Designing a nanobody against a DUF2794 protein

An arginine stands out on one helix of our target, a DUF2794 domain-containing protein from Alphaproteobacteria, placing a positive charge among phenylalanines. The site also takes in neighbouring strands and loops.

The target sequence is: MKNINTISHKNINKSNLYFTRKEFSKILNYYSLGVAKGNWRDYSINFTKYEAYFHFYKNTSEKPSISIIKNKSKKNNFRVYYGFREPLFSNKLENLFSYINRKNIRLIKR

The starting nanobody is: QVQLQESGGGLVQAGGSLRLSCAASGSISDFDLLGWYRQAPGKQRELVAVIVGENISYADSVKGRFTISRDNAKNTVYLQMDSLRPEDTAVYYCNALRYDGNLDEYWGQGTQVTVSS

All structures and binding effects here are computed predictions, with none measured in a laboratory. Numbering runs sequentially along each chain, without an antibody scheme.

That arginine is target R21, initially salt-bridged to D32 in the binder's first recognition loop, CDR1. CDR2 lies against target L28, N29 and S32, while CDR3 covers target F24, Y43, I45 and F47. Each round makes substitutions in the parent, the best binder so far.

Problem: How is G101->Y with D104->E, both in CDR3, expected to affect binding?

Solution: It likely improves, and this becomes the parent. The longer E104 reaches target K10 for packing and a salt bridge, while Y101 only grazes target Y18. Binder framework residues Y37 and L47 also engage target Y31. The charge pair plausibly helps, but neither substitution is tested alone.

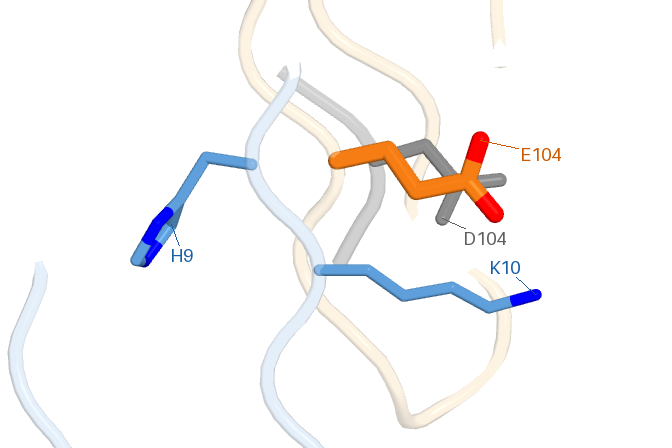
D104->E is shown near target H9 and K10, with the old side chain gray, the new one orange and target residues blue. Each close-up shows one of several predicted models, with close polar atoms joined by dashes; the description keeps to bonds found in a majority of the models.

Problem: Do S57->N, N102->V and E105->H make the binder less effective?

Solution: No, it is predicted to be more effective, and all three carry forward. The pose shifts. In CDR2, position 57 trades target S32 for a hydrogen bond to N29 and packing against L33. Binder position 102 moves from target I12 to H9, and H105 keeps the hydrogen bond to target Y43 while adding packing. Framework contacts rearrange too, so credit is hard to assign.

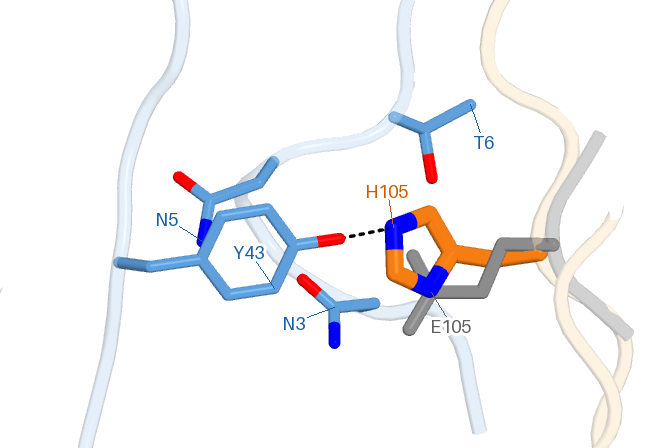
E105->H is shown near target N3, T6 and Y43, with the old binder laid onto the new pose.

Problem: Would L103->F and H105->Y be worth keeping?

Solution: No, predicted binding declines sharply. Binder L103 touches target F24, Y43 and I45, whereas F103 retains only I45. Binder Y105 rests against target Y43 without the hydrogen bond. These larger rings may fit poorly along the strand.

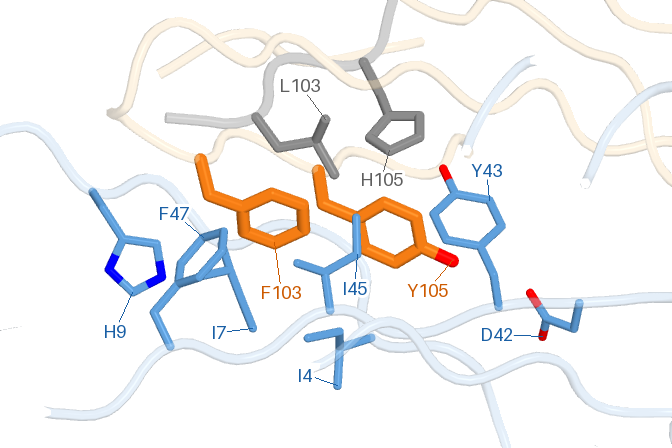
L103->F and H105->Y appear with target Y43, I45 and F47.

Problem: Is the variant with N57->A, V102->G and L103->I worse than the parent?

Solution: Yes, its modelled binding is far worse. Binder A57 cannot hydrogen-bond to target N29 through its side chain, and G102 loses the packing against target H9. In the shifted pose, I103 still finds hydrophobic partners in target F24, I45 and F47, apparently without making up the loss.

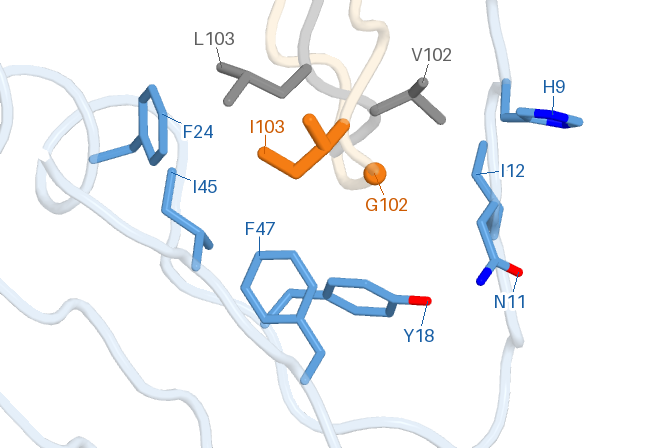
L103->I and V102->G appear with target H9, F24, I45 and F47.

Problem: Would adopting S29->E and N57->Y improve our hit?

Solution: Yes, an improvement is predicted, giving a new parent. Binder Y57 keeps the hydrogen bond to target N29 and spreads its ring across S32 and L33, while binder N55 gains its own hydrogen bond to N29. E29 in CDR1 makes no lasting contact, so tyrosine seems the likelier contributor, though it is not isolated.

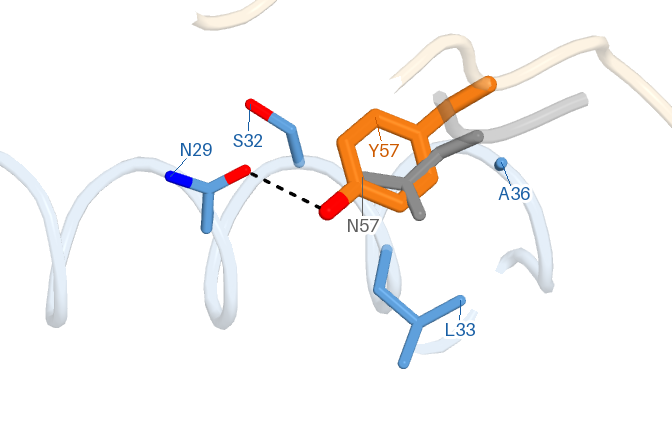
N57->Y appears with target N29, S32 and L33.

Problem: What should we expect from Y57->S with L97->Y?

Solution: Binding is likely much impaired, and no reliable pose emerges. In the parent, CDR3's L97 sits against target F24 and L28. Tyrosine might crowd that spot, while serine removes the ring at binder position 57.

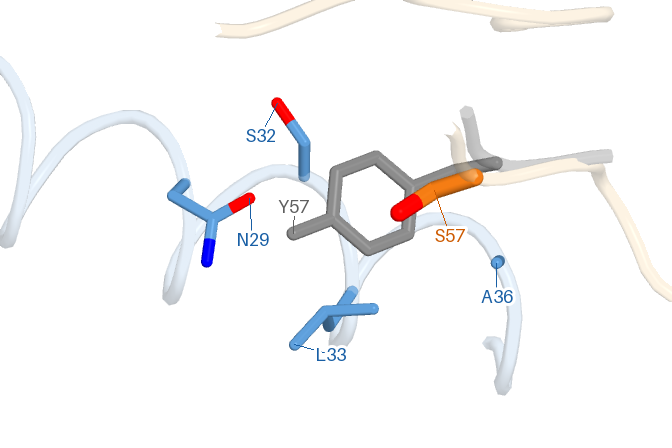
Y57->S appears with target N29, S32 and L33.

Problem: Do L33->I and L103->V render the binder less effective?

Solution: Yes, it is predicted to be less effective. I33 in CDR1 still meets target L28, but the shorter V103 loses target F24 while keeping I45. Binder L97 picks up target Y43. Either substitution could be responsible.

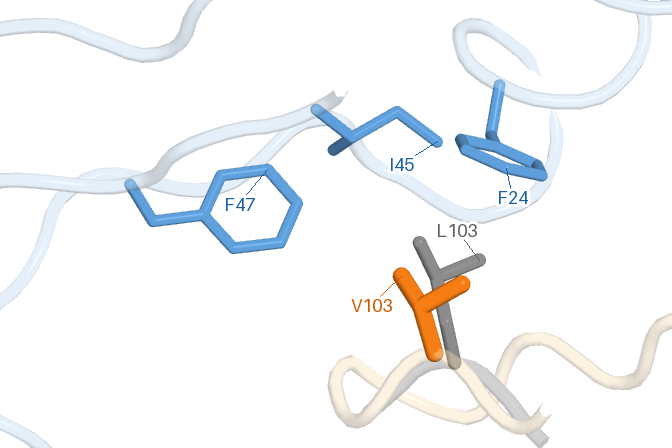
L103->V appears with target F24, I45 and F47.

Problem: Are V52->A, D100->Q and Y106->F worth adopting?

Solution: No, computed binding falls steeply. In CDR2, A52 gives up valine's packing against target L28 and N29. In CDR3, neutral Q100 loses aspartate's salt bridge to target R21. New packing between F106 and target T6 seems too little compensation.

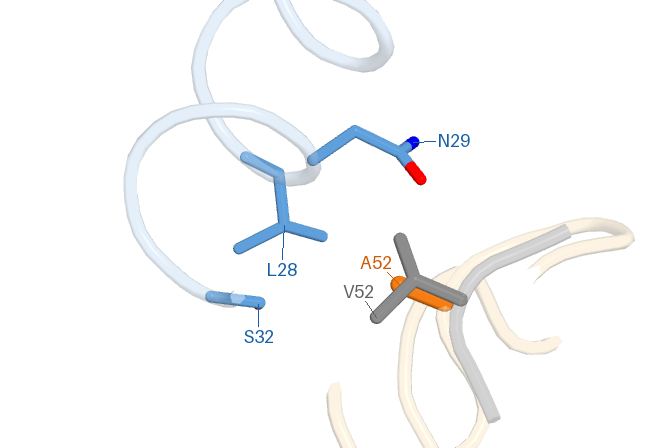
V52->A appears with target L28, N29 and S32.

Problem: Does the Y57->F, Y99->N variant bind worse than the parent?

Solution: Yes, far worse in the prediction, with no trustworthy placement. The parent's Y99 nestles among target F19, R21, F24 and F47 and hydrogen-bonds to the F19 backbone. Asparagine probably cannot fill that space, and F57 lacks a hydroxyl to offer target N29.

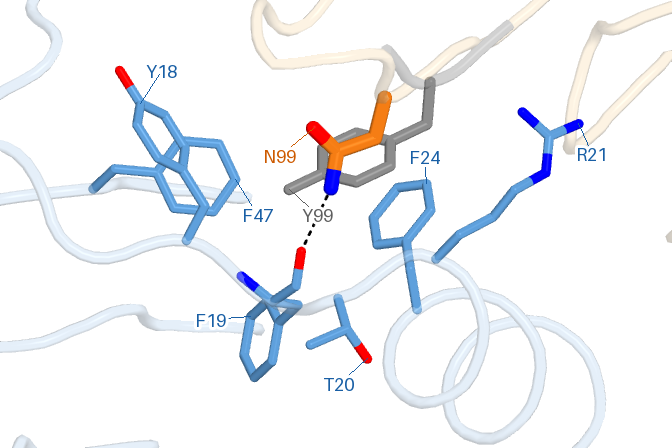
Y99->N appears with target F19, R21, F24 and F47.

Problem: Would V50->Y, Y57->L and Y99->F give us a better hit?

Solution: No, a major setback is predicted, and the pose is uncertain. F99 keeps the ring but drops the hydroxyl, so the bond to the target's F19 backbone may matter. Yet losing Y57, or enlarging CDR2's V50 beside target S32, could also explain it.

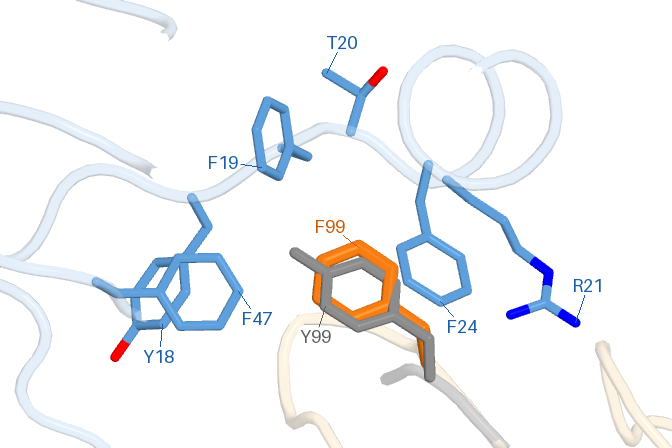
Y99->F appears with target F19, R21, F24 and F47.

Problem: What is the expected effect of Y99->R, D100->E and L103->G?

Solution: Binding is likely severely impaired. With no dependable pose, we can only infer why. Arginine brings positive charge toward target R21, glutamate lengthens R21's salt-bridge partner, and glycine removes the side chain covering target F24 and I45.

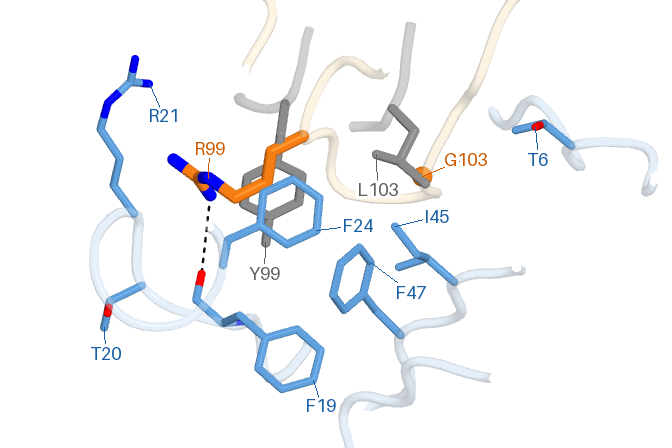
Y99->R and L103->G appear with target R21, F24 and I45.

Problem: Do L103->V and H105->E weaken the binder?

Solution: No, predicted binding improves, and this becomes the parent. V103 loses target F24 but keeps I45, and its backbone hydrogen-bonds to target S8. E105 both hydrogen-bonds to and lies against target Y43, which binder L97 also reaches. The same valine fares worse when paired with L33->I, and glutamate restores the starting residue, so the accompanying substitutions appear to matter.

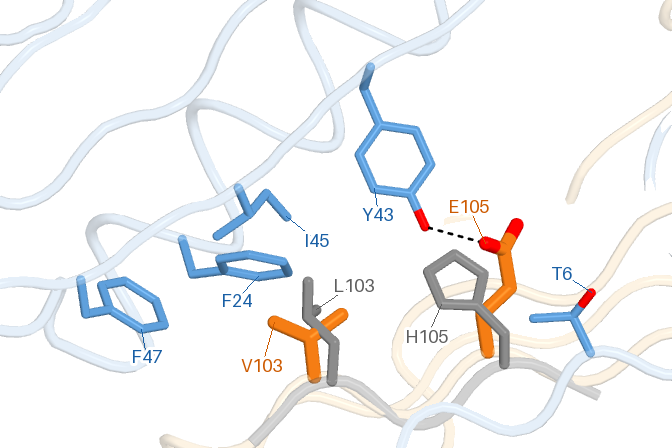
L103->V and H105->E appear with target F24, Y43 and I45.

Problem: Should we keep Y57->L, Y99->M and V102->H?

Solution: No, modelled binding drops greatly, leaving no credible pose. Leucine and methionine are hydrophobic but cannot reproduce the tyrosines' hydrogen bonds to target N29 and F19. Polar histidine may also suit target I12 less well than valine does.

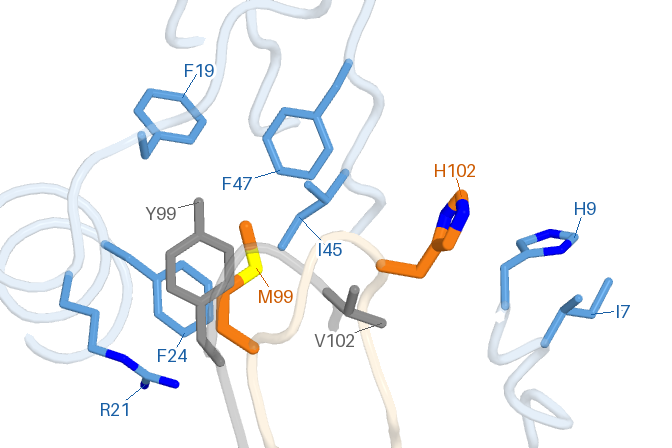
Y99->M and V102->H appear with target H9, F19, R21 and F24.

Problem: Is the Y57->F, Y99->I, D100->E variant a poorer binder than the parent?

Solution: Yes, it is predicted to be much poorer, and its placement is unresolved. E100 preserves the charge that pairs with target R21, but its extra length, or the removal of both tyrosines, may disrupt the fit.

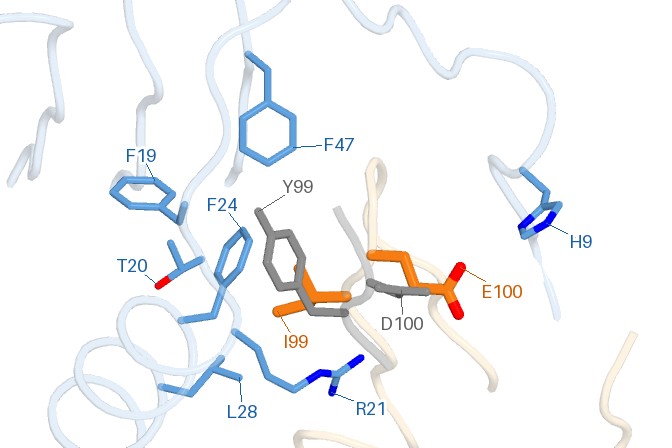
Y99->I and D100->E appear with target F19, R21 and F24.

Problem: Would switching to Y57->R and Y99->L advance our design?

Solution: No, we get a large computed setback and no pose to rely on. Leucine probably cannot match tyrosine among the target's phenylalanines, and flexible, charged arginine may replace the ring poorly over target S32 and L33.

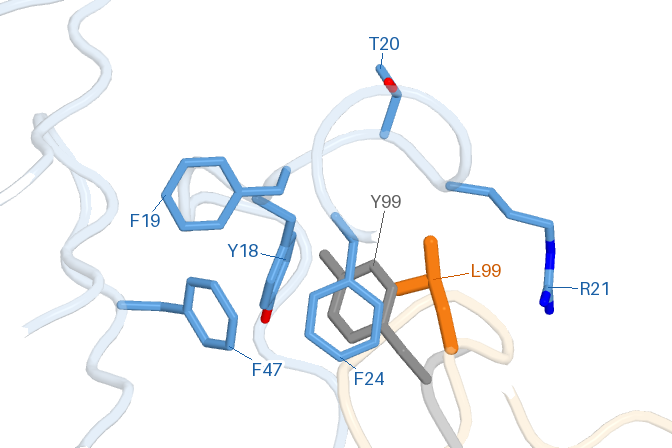
Y99->L appears with target F19, F24 and F47.

Problem: How should A59->M with E105->W compare with the parent?

Solution: Binding is likely far weaker. W105 leaves target Y43 for I7, and binder V103 and Y101 lose their contacts with target S8 and R21, respectively. M59 in CDR2 only skims target A36, as alanine does, so the bulky tryptophan may be unsettling CDR3.

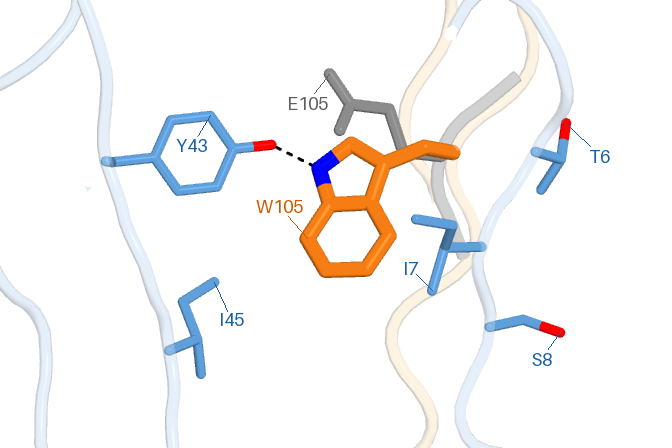
E105->W appears with target I7, S8 and Y43.

Problem: Do Y99->V and Y106->S reduce the binder's effectiveness?

Solution: Yes, greatly, according to the prediction. The pose shifts, and although the backbone of V99 hydrogen-bonds to target R21, it packs only against target F24 and loses the bond to F19. Binder Y106 has little contact to lose, which points toward position 99 without proving it.

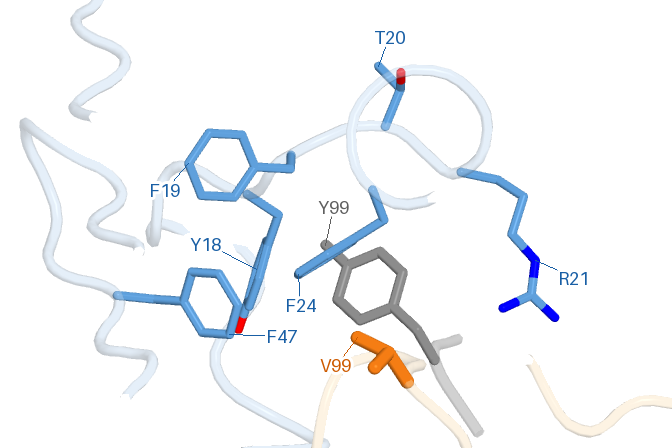
Y99->V appears with target F19, R21, F24 and F47.

Problem: Would D32->R, Y57->F and Y106->K be worth retaining?

Solution: No, expected binding declines steeply. R32 gains contacts with target S25 and L28, and F57 still lies on the helix, but without its hydrogen bond to target N29. K106 finds no stable partner, and V103 loses its bond to target S8. The new contacts apparently do not replace the old.

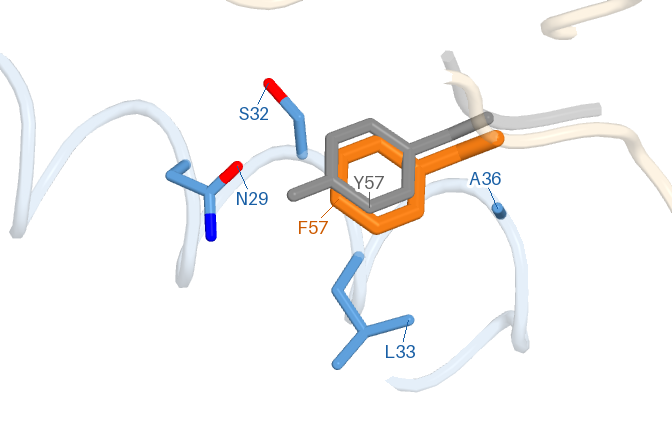
Y57->F appears with target N29, S32 and L33.

Problem: Is the D100->S, Y101->D variant worse than the parent?

Solution: Yes, its predicted binding is far worse. S100 loses the salt bridge to target R21, and D101 gives up tyrosine's packing against target I12, Y18 and R21. The pose shifts, and moving the negative charge one position along does not restore the bridge.

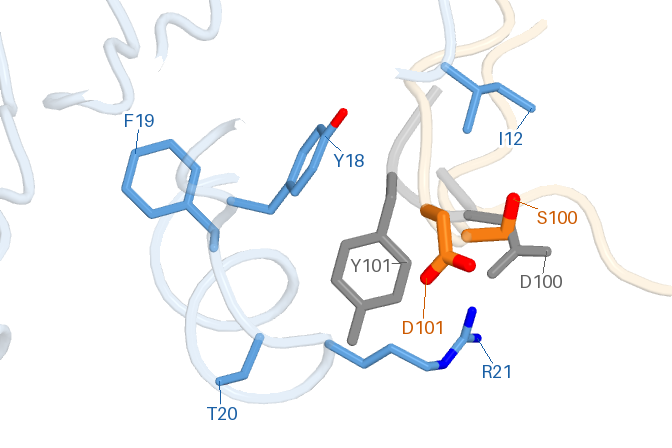
Y101->D and D100->S appear with target I12, Y18 and R21.

The best design comes from the round pairing L103->V with H105->E. It has a confidently modelled interface and is predicted to bind far better than the start, from which it differs by S29->E, S57->Y, G101->Y, N102->V, L103->V and D104->E.

Its sequence is: QVQLQESGGGLVQAGGSLRLSCAASGSIEDFDLLGWYRQAPGKQRELVAVIVGENIYYADSVKGRFTISRDNAKNTVYLQMDSLRPEDTAVYYCNALRYDYVVEEYWGQGTQVTVSS

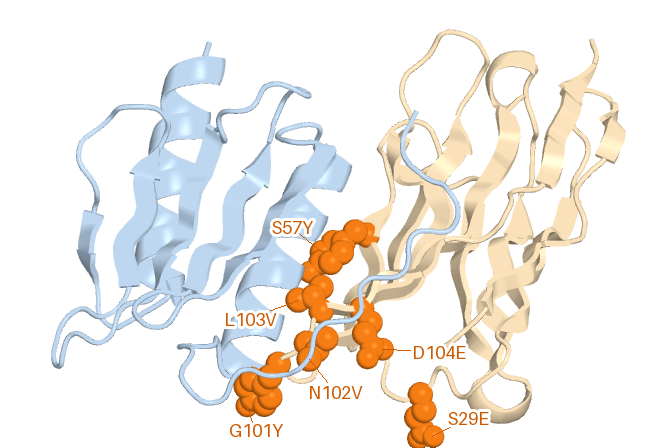
The whole final complex is shown with the target pale blue, the binder pale orange and side chains that differ from the start as orange spheres.

So what does this target want? In CDR3, the predictions favor tyrosine at 99, its ring among target F19, R21, F24 and F47, with a hydrogen bond to the F19 backbone. Beside it they favor aspartate at 100 for target R21 and tyrosine at 101 across target I12, Y18 and R21. Modest hydrophobic side chains, binder L97, V102 and V103, cover target F24, I12 and I45, while glutamate or histidine at 105 hydrogen-bonds to target Y43.

Along the helix, they favor binder Y57, which combines packing with a hydrogen bond to target N29, supported by polar N55 and by binder L33 and V52 against target L28. Framework Q44 and L47 extend the interface to target R41, V35 and A36.

The predictions disfavor replacing binder Y57, Y99 or D100, shrinking V52, and putting large aromatics at 97, 103 or 105. Because every round combines substitutions, these preferences remain inferences about positions working together.